User: How can a binder cover an exposed hydrophobic patch while satisfying the charged side chains and backbone groups around it? That is the problem at this site on an Acidobacteriota methyltransferase.

Target: MSRSNTSPNASKTRSHQSDSMTPLYEQIYRIVRRIPAGRVLSYGDVAALCSSSVSARTVGWAMARAPEGVPWHRVVNRKGRLSIGKRSVILQELQKNLLQAEGVRFIAPDQVDMDRHRWNPTEAGSGSR

Starting nanobody: EVQLVESGGGLVQPGGSLRLSCVGSGRGFSRYAVGWYRQAPGQEPEFLATIINSGSTSYADSVKGRFTISRDLAKSTVYLQMDYLKPEDTAVYYCNAIFGSGGRQAWGQGTQVTVSS

Predicted starting complex, target first:
């Protein structure tokens, strides 16, 4: 169990992550930007839409570093849970609020109704307006 | 960079009240989700309350009804009003501000709250 939900000192290592992982992250962000408002994908769903070199874990790392404008909140785990809460309860509440504002329904406090909201990327339109 | 400074901690008797302040400085603080945690010695940090940039709030069950989070955007300040304080509320209280996916965040230095008769 991680005890990293709070971190009094995380400020000194401004990252090089955009430099070392940029091609994979940019591929991931392109896919994530296509998820319509009110729809979600799992980390594994996103990875499967990328090249064979992308894992669900890599998608998780990319979501943690998502630039402004990438709808990271539309990526959840396979069961629809907001696993970001292992990292931050504040982020879990933010993600839930953003999804609810888009009309996403929850079947448990931290679990999206995946039957209703999981996006099928082969349906009409490749992205949102 | 956003920087946070907490204040308002101190010694209070059981049943008393305190208001903590978290003053944010830096560009775009109004777009950050802000929350409070506390940590007693030898304990895991405990989430208490958050107010996100839409103004929506959420509370841990342990403090619901006794604690109120609010935000004054003009003063770049988030408040935690704590009423009916109990000895088990004794802890260091930390403010945390998070932007977007959490790649940018800041923590305050902490402010001590001691509830003792």
């Amino acid at each position: 169990m991680s005890r990293s939900n709070t971190s009094p000192n995380a400020s000194k290592t401004r990252s090089h992550q955009s430099d070392s992982m940029t091609p994979l992250y940019e591929q991931i962000y392109r896919i994530v930007r296509r998820i319509p408002a009110g729809r979600v994908l799992s980390y594994g769903d996103v990875a499967a839409l990328c090249s064979s070199s992308v894992s669900a874990r890599t998608v998780g790392w990319a979501m943690a570093r998502a630039p402004e404008g990438v709808p990271w909140h539309r990526v959840v785990n396979r069961k629809g849970r907001l696993s970001i809460g292992k990292r931050s309860v504040i982020l879990q509440e933010l993600q839930k609020n953003l999804l609810q504002a888009e009309g996403v329904r929850f079947i448990a406090p931290d679990q999206v109704d995946m039957d209703r909201h999981r996006w099928n990327p082969t349906e009409a339109g490749s992205g949102s307006r | 960079e956003v920087q946070l400074v907490e204040s308002g901690g101190g010694l209070v008797q059981p049943g008393g009240s305190l208001r903590l302040s978290c003053v944010g400085s830096g560009r775009g603080f109004s777009r950050y989700a802000v929350g409070w945690y506390r940590q007693a010695p030898g304990q895991e940090p405990e989430f208490l309350a958050t107010i996100i940039n839409s103004g929506s709030t959420s509370y841990a069950d342990s403090v619901k009804g006794r604690f109120t989070i609010s935000r004054d955007l003009a003063k770049s300040t988030v408040y935690l009003q704590m009423d009916y304080l109990k000895p088990e509320d004794t802890a260091v209280y930390y403010c945390n501000a998070i932007f977007g996916s959490g790649g940018r965040q800041a923590w305050g230095q902490g402010t001590q709250v001691t509830v003792s008769s």

Model: All structures and outcomes here are computed predictions, not measurements. Numbering runs sequentially along each chain, without an antibody scheme.

The binder's Tyr37, Phe47, Asn96 and Ile98 gather around target Ile90. Its CDR2 loop meets target Glu93, Leu94 and Asn97, its Arg31 pairs with target Glu68, and Ser101 in CDR3 hydrogen-bonds to target backbone. Every swap is in the binder, and each mutant is compared with the reference, the best design so far.

User: How does Asn53Gln/Gly102Thr affect the thermodynamic favourability of binding?

Model: It is predicted to fall sharply. Both positions only graze the target before and after, but the binder shifts, and its Ser54 and Ser56 lose their hydrogen bonds to target Asn97. Neither swap can be blamed alone.

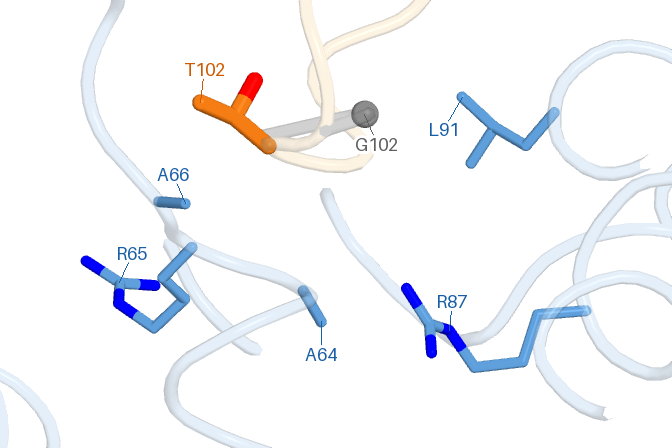
Gly102Thr near target Ala64, Arg65 and Ala66, with the old side chain gray, the new one orange and target residues blue. The close-ups each come from a single predicted structure, whose polar contacts are dashed; the description keeps to bonds found in a majority of the models.

User: Does the Gly100Thr mutant hold the target more tightly?

Model: Seemingly not; its predicted grip loosens greatly. The glycine skims target Trp72, Leu91 and Leu94, whereas threonine brushes Ala66. The binder moves, and its Phe99 stops resting against target Glu68. CDR3 may need glycine's smallness or flexibility here.

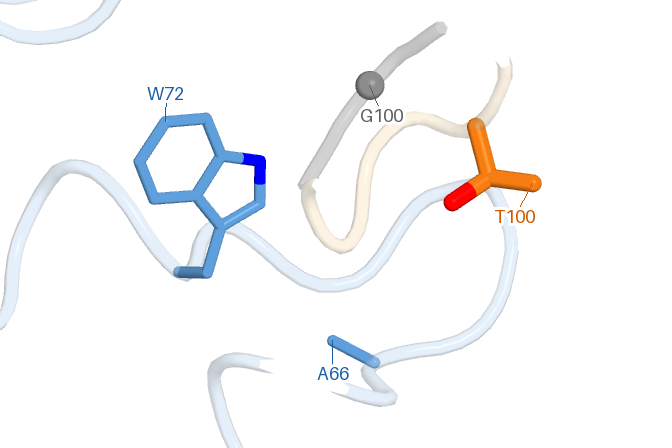
Gly100Thr with target Ala66 and Trp72.

User: Is Ser101Asp deleterious to binding?

Model: Yes, severely so in the prediction. Serine hydrogen-bonds to the backbone of target Met63, Ala64 and Ala66 and lies against Trp72; the mutant cannot be placed reliably. Aspartate probably fails to replace a hydroxyl that can donate to backbone carbonyls.

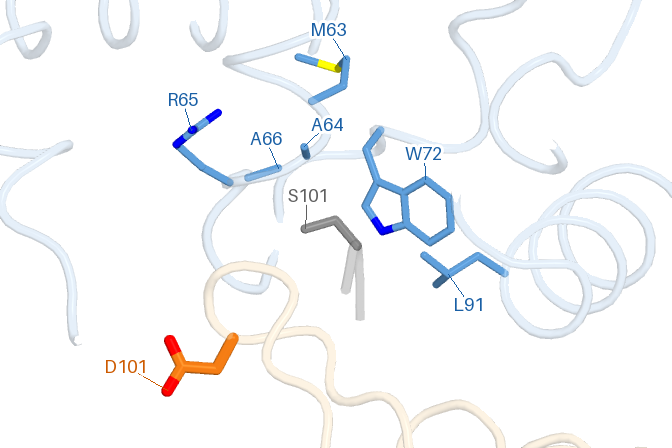
Ser101Asp overlaid on the reference pose, with target Met63, Ala64, Ala66 and Trp72.

User: Does the Ile52Leu mutant lose affinity?

Model: No, it gains predicted affinity and becomes the reference. Both side chains sit against target Leu94 and Asn97, and binder Ser56 actually loses its hydrogen bond to Asn97. Leucine's branching may fit this helix better, though the contacts do not explain the gain.

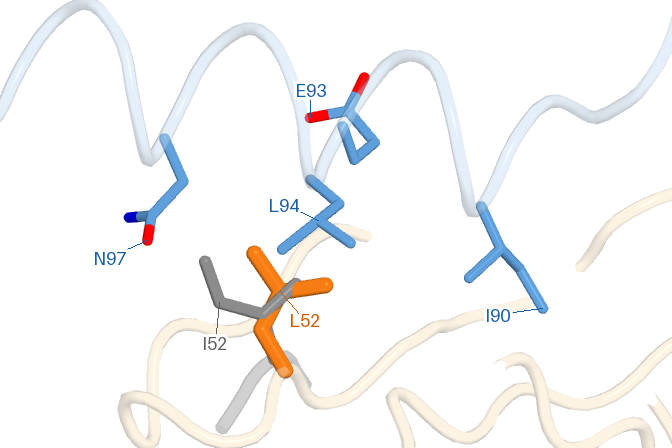
Ile52Leu with target Leu94 and Asn97.

User: What does Gln105Leu do to the favourability of binding?

Model: It goes down steeply, as modelled. This CDR3 glutamine has no lasting target contact, yet leucine leaves the binding arrangement uncertain. The contacts offer no explanation.

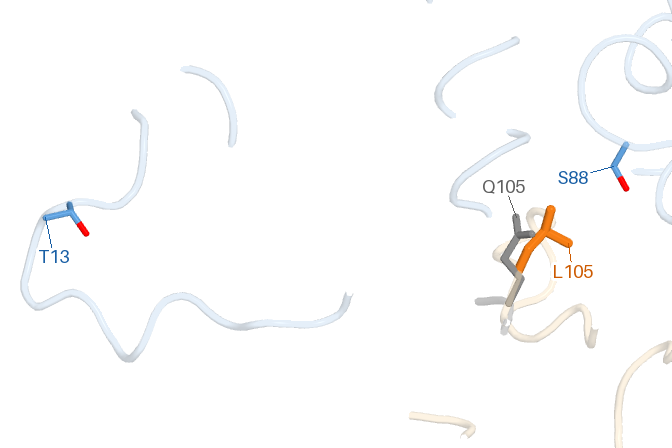
Gln105Leu with target Thr13 and Ser88.

User: Does Arg31Asn/Ser101Asp give a tighter hold?

Model: Seemingly not; the expected hold is far weaker, with no dependable pose. The swaps remove both the CDR1 charge that pairs with target Glu68 and the hydroxyl facing target backbone. Ser101Asp is already damaging alone, so the salt bridge's worth remains unknown.

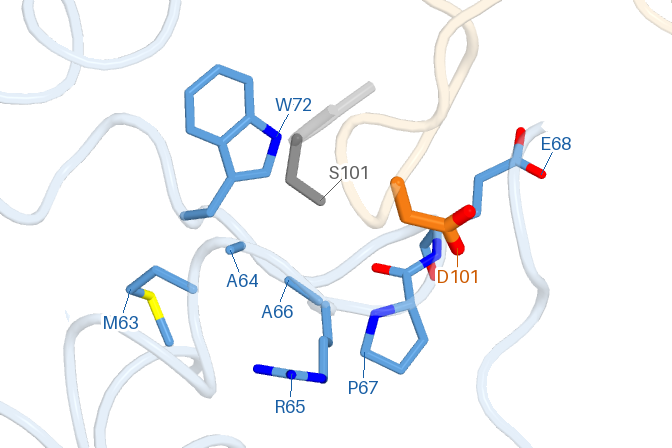
Ser101Asp overlaid on the reference pose, with target Ala64, Ala66, Glu68 and Trp72.

User: Is Gln105Glu deleterious?

Model: No, it is predicted to be neutral. Neither glutamine nor the similarly shaped glutamate engages the target steadily, which may be why the charge is tolerated. The reference keeps glutamine.

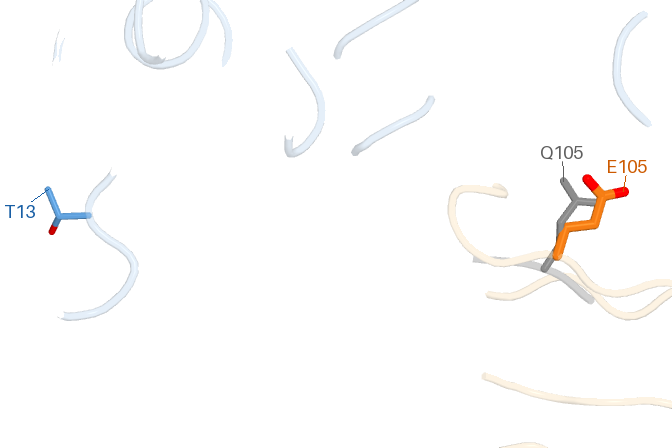
Gln105Glu with target Thr13.

User: Does Thr50Glu cost affinity?

Model: Yes, much of the computed affinity is lost. This CDR2 threonine rests against target Glu93, and the mutant finds no convincing placement. A longer, negative side chain plausibly crowds or repels that glutamate.

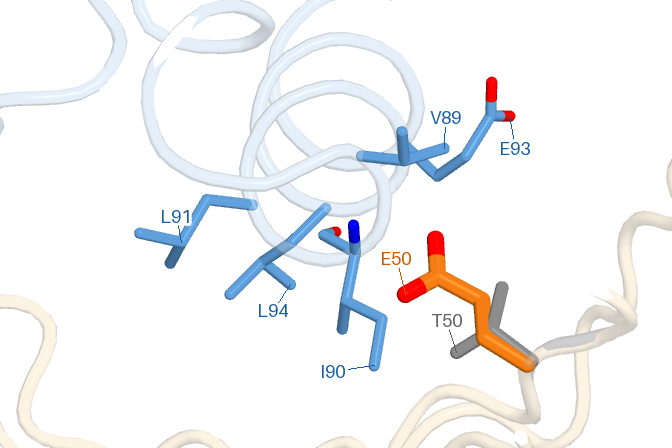
Thr50Glu overlaid on the reference pose, with target Ile90 and Glu93.

User: How does binding favourability respond to Asn96Arg/Ser101Ile?

Model: It drops heavily in the prediction, leaving the pose unresolved. Arginine brings bulk and charge where asparagine meets target Ile90, while isoleucine cannot make serine's side-chain hydrogen bonds. Either could be responsible.

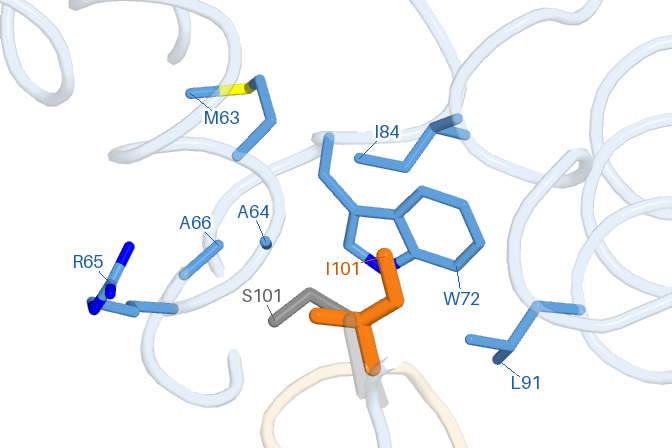
Ser101Ile with target Met63, Ala64, Ala66 and Trp72.

User: Does Gly100Leu/Gln105Arg grip more tightly?

Model: Seemingly not; the modelled grip is far looser, and no trustworthy complex emerges. Replacing the glycine beside target Trp72 may disturb CDR3, as suspected with threonine, but arginine's part cannot be separated.

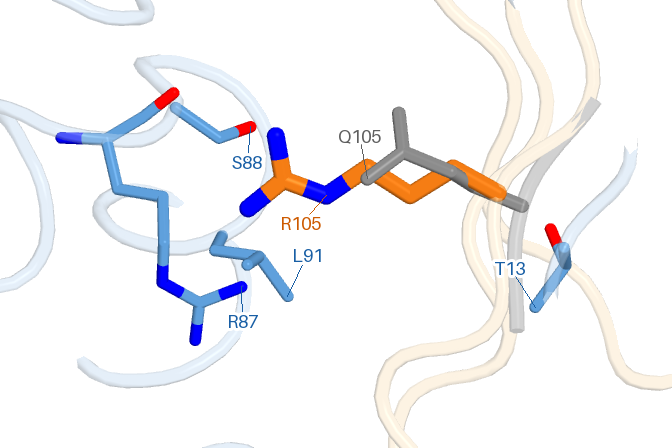
Gln105Arg overlaid on the reference pose, with target Thr13, Arg87 and Ser88.

User: Is Gly102Ser harmful to binding?

Model: Yes, it is predicted to be very harmful. Like glycine, serine only brushes target Ala64, but neighbouring binder Ser101 loses hydrogen bonds to target Ala64, Ala66 and Arg87. Glycine probably permits a loop shape that positions its neighbour.

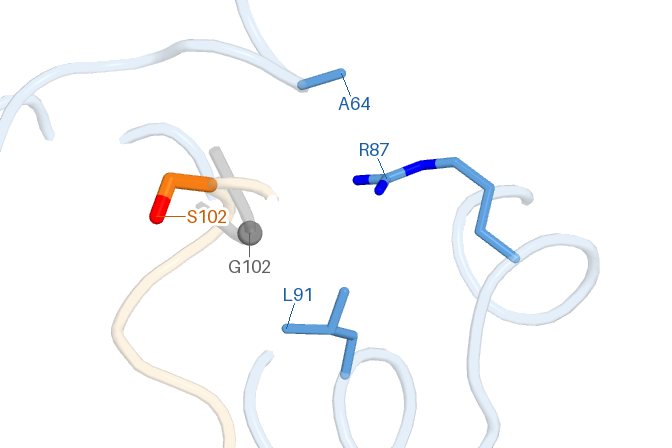
Gly102Ser with target Ala64, Arg87 and Leu91.

User: Does the Leu52Gln mutant lose affinity?

Model: Yes, the predicted loss is large, and its placement becomes doubtful. Leucine covers target Leu94 and Asn97, and a polar amide is presumably a poor partner for the hydrophobic Leu94.

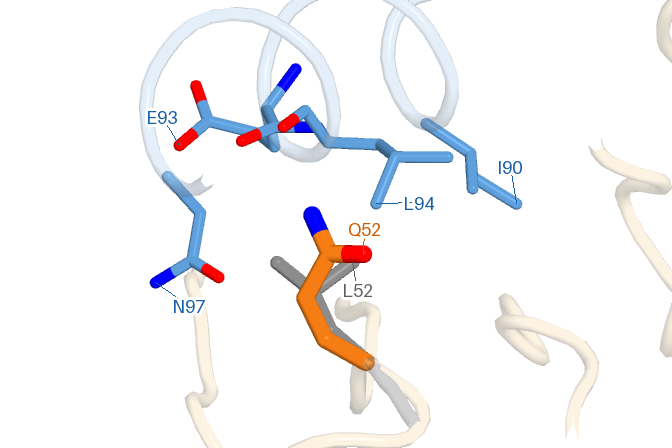
Leu52Gln overlaid on the reference pose, with target Leu94 and Asn97.

User: How is the favourability of binding affected by Ile98Ser/Phe99His?

Model: It is expected to go down. Binder residue 98 keeps target Leu91 but gives up Ile90, while residue 99 trades a light touch on Glu68 for one on Leu91. In the shifted pose, binder Gly102 gains a backbone hydrogen bond with target Ala66, but Ser101 loses its bonds to target Ala64 and Ala66 and its contact with Trp72. Reduced hydrophobic cover may contribute, though neither swap is isolated.

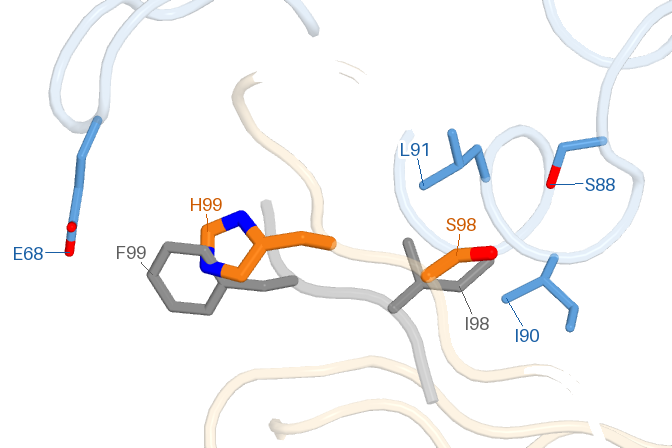
Ile98Ser/Phe99His with target Glu68, Ile90 and Leu91.

User: Does Gly35Asp/Leu52Met hold on more firmly?

Model: Seemingly not; its computed hold weakens drastically, with no clear binding geometry. Aspartate puts charge where a CDR1 glycine skims target Ile90, and flexible methionine replaces leucine against target Leu94. Both are possible causes.

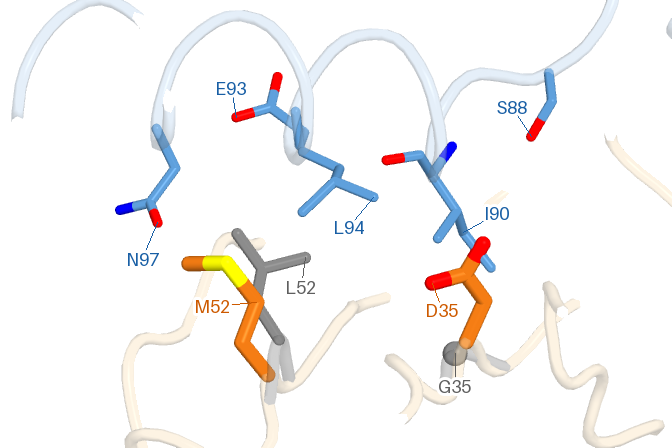
Gly35Asp/Leu52Met overlaid on the reference pose, with target Ile90, Leu94 and Asn97.

User: Is Leu52Met/Ser58Asn deleterious?

Model: Yes, strongly so as modelled, and the new contacts are uncertain. The swaps alter both the leucine against target Leu94 and the serine that hydrogen-bonds to target Glu93. Methionine is again a suspect, but again has a companion swap.

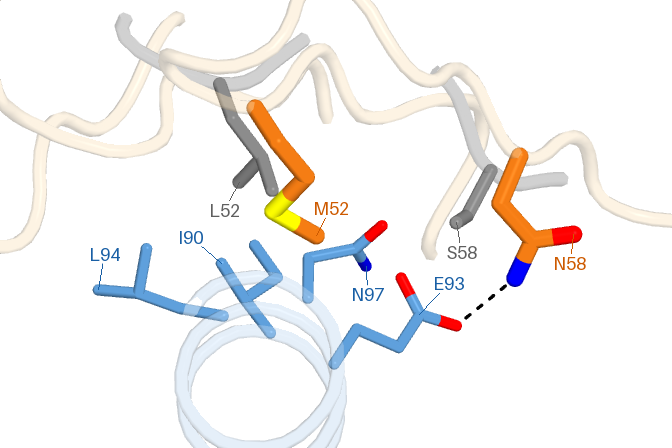
Leu52Met/Ser58Asn with target Glu93, Leu94 and Asn97.

User: Is affinity lost with Leu52Trp/Arg104Asn?

Model: Yes, predicted affinity falls a long way, and no reliable pose appears. Tryptophan may be too bulky for leucine's place by target Leu94 and Asn97. Binder Arg104 has no persistent target contact, but its replacement could matter indirectly.

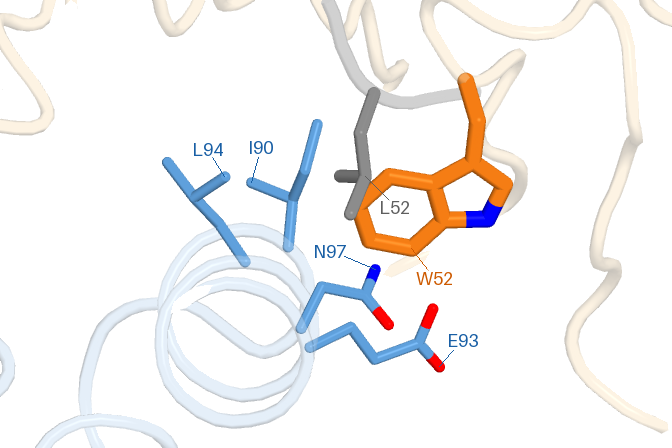
Leu52Trp with target Leu94 and Asn97.

User: How does Gly103Ile/Gln105Glu affect the favourability of binding?

Model: It goes up in the prediction, and this mutant becomes the reference. Where glycine only grazes target Ala64, isoleucine lies against Arg65, perhaps using the arginine's hydrocarbon stretch. Glutamate just reaches target Asn5. Since Gln105Glu alone is neutral, Gly103Ile probably supplies the gain, although the two may cooperate.

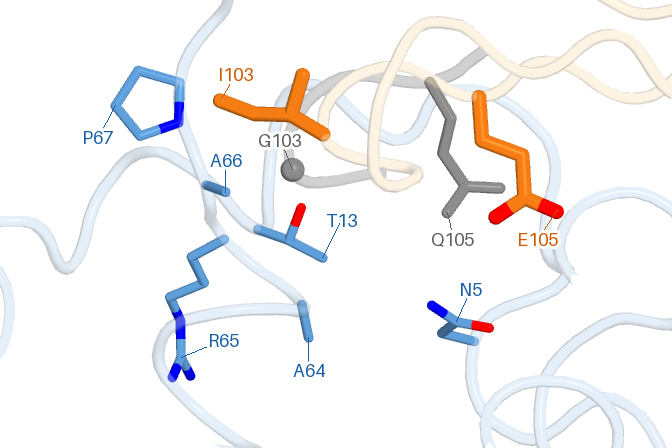
Gly103Ile/Gln105Glu with target Asn5, Ala64 and Arg65.

User: Which design is best overall?

Model: The predictions favour Ile52Leu/Gly103Ile/Gln105Glu, which improves on the start and has a confidently modelled interface.

Final sequence: EVQLVESGGGLVQPGGSLRLSCVGSGRGFSRYAVGWYRQAPGQEPEFLATILNSGSTSYADSVKGRFTISRDLAKSTVYLQMDYLKPEDTAVYYCNAIFGSGIREAWGQGTQVTVSS

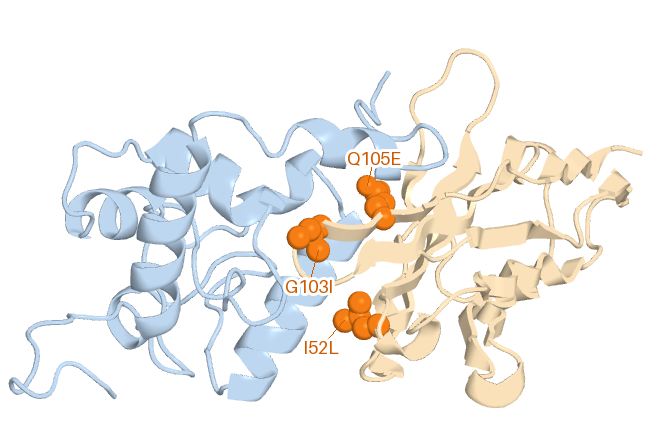
The final complex, with the target pale blue, the binder pale orange and the Ile52Leu/Gly103Ile/Gln105Glu side chains as orange spheres.

User: What does this target want from a binder?

Model: The predictions favour hydrophobic cover bordered by small hydrogen-bonding groups. Binder Tyr37, Phe47, Thr50, Asn96 and Ile98 surround target Ile90. Leucine at binder position 52 suits target Leu94, while binder Ser54 and Ser58 bond to target Asn97 and Glu93, and Arg31 pairs with target Glu68. Several of these roles rest on contacts rather than isolated swaps.

In CDR3, the predictions favour serine at 101, which in the final design bonds to target Ala66 and Arg87 and rests on Trp72, flanked by glycines at 100 and 102. Position 103 has room for isoleucine against target Arg65, and 105 accepts polar glutamine or glutamate.

They disfavour negative charge at binder positions 50 and 101, glutamine at 52, leucine at 105, and replacing either glycine beside Ser101. Even a residue that hardly meets the target can be costly to change.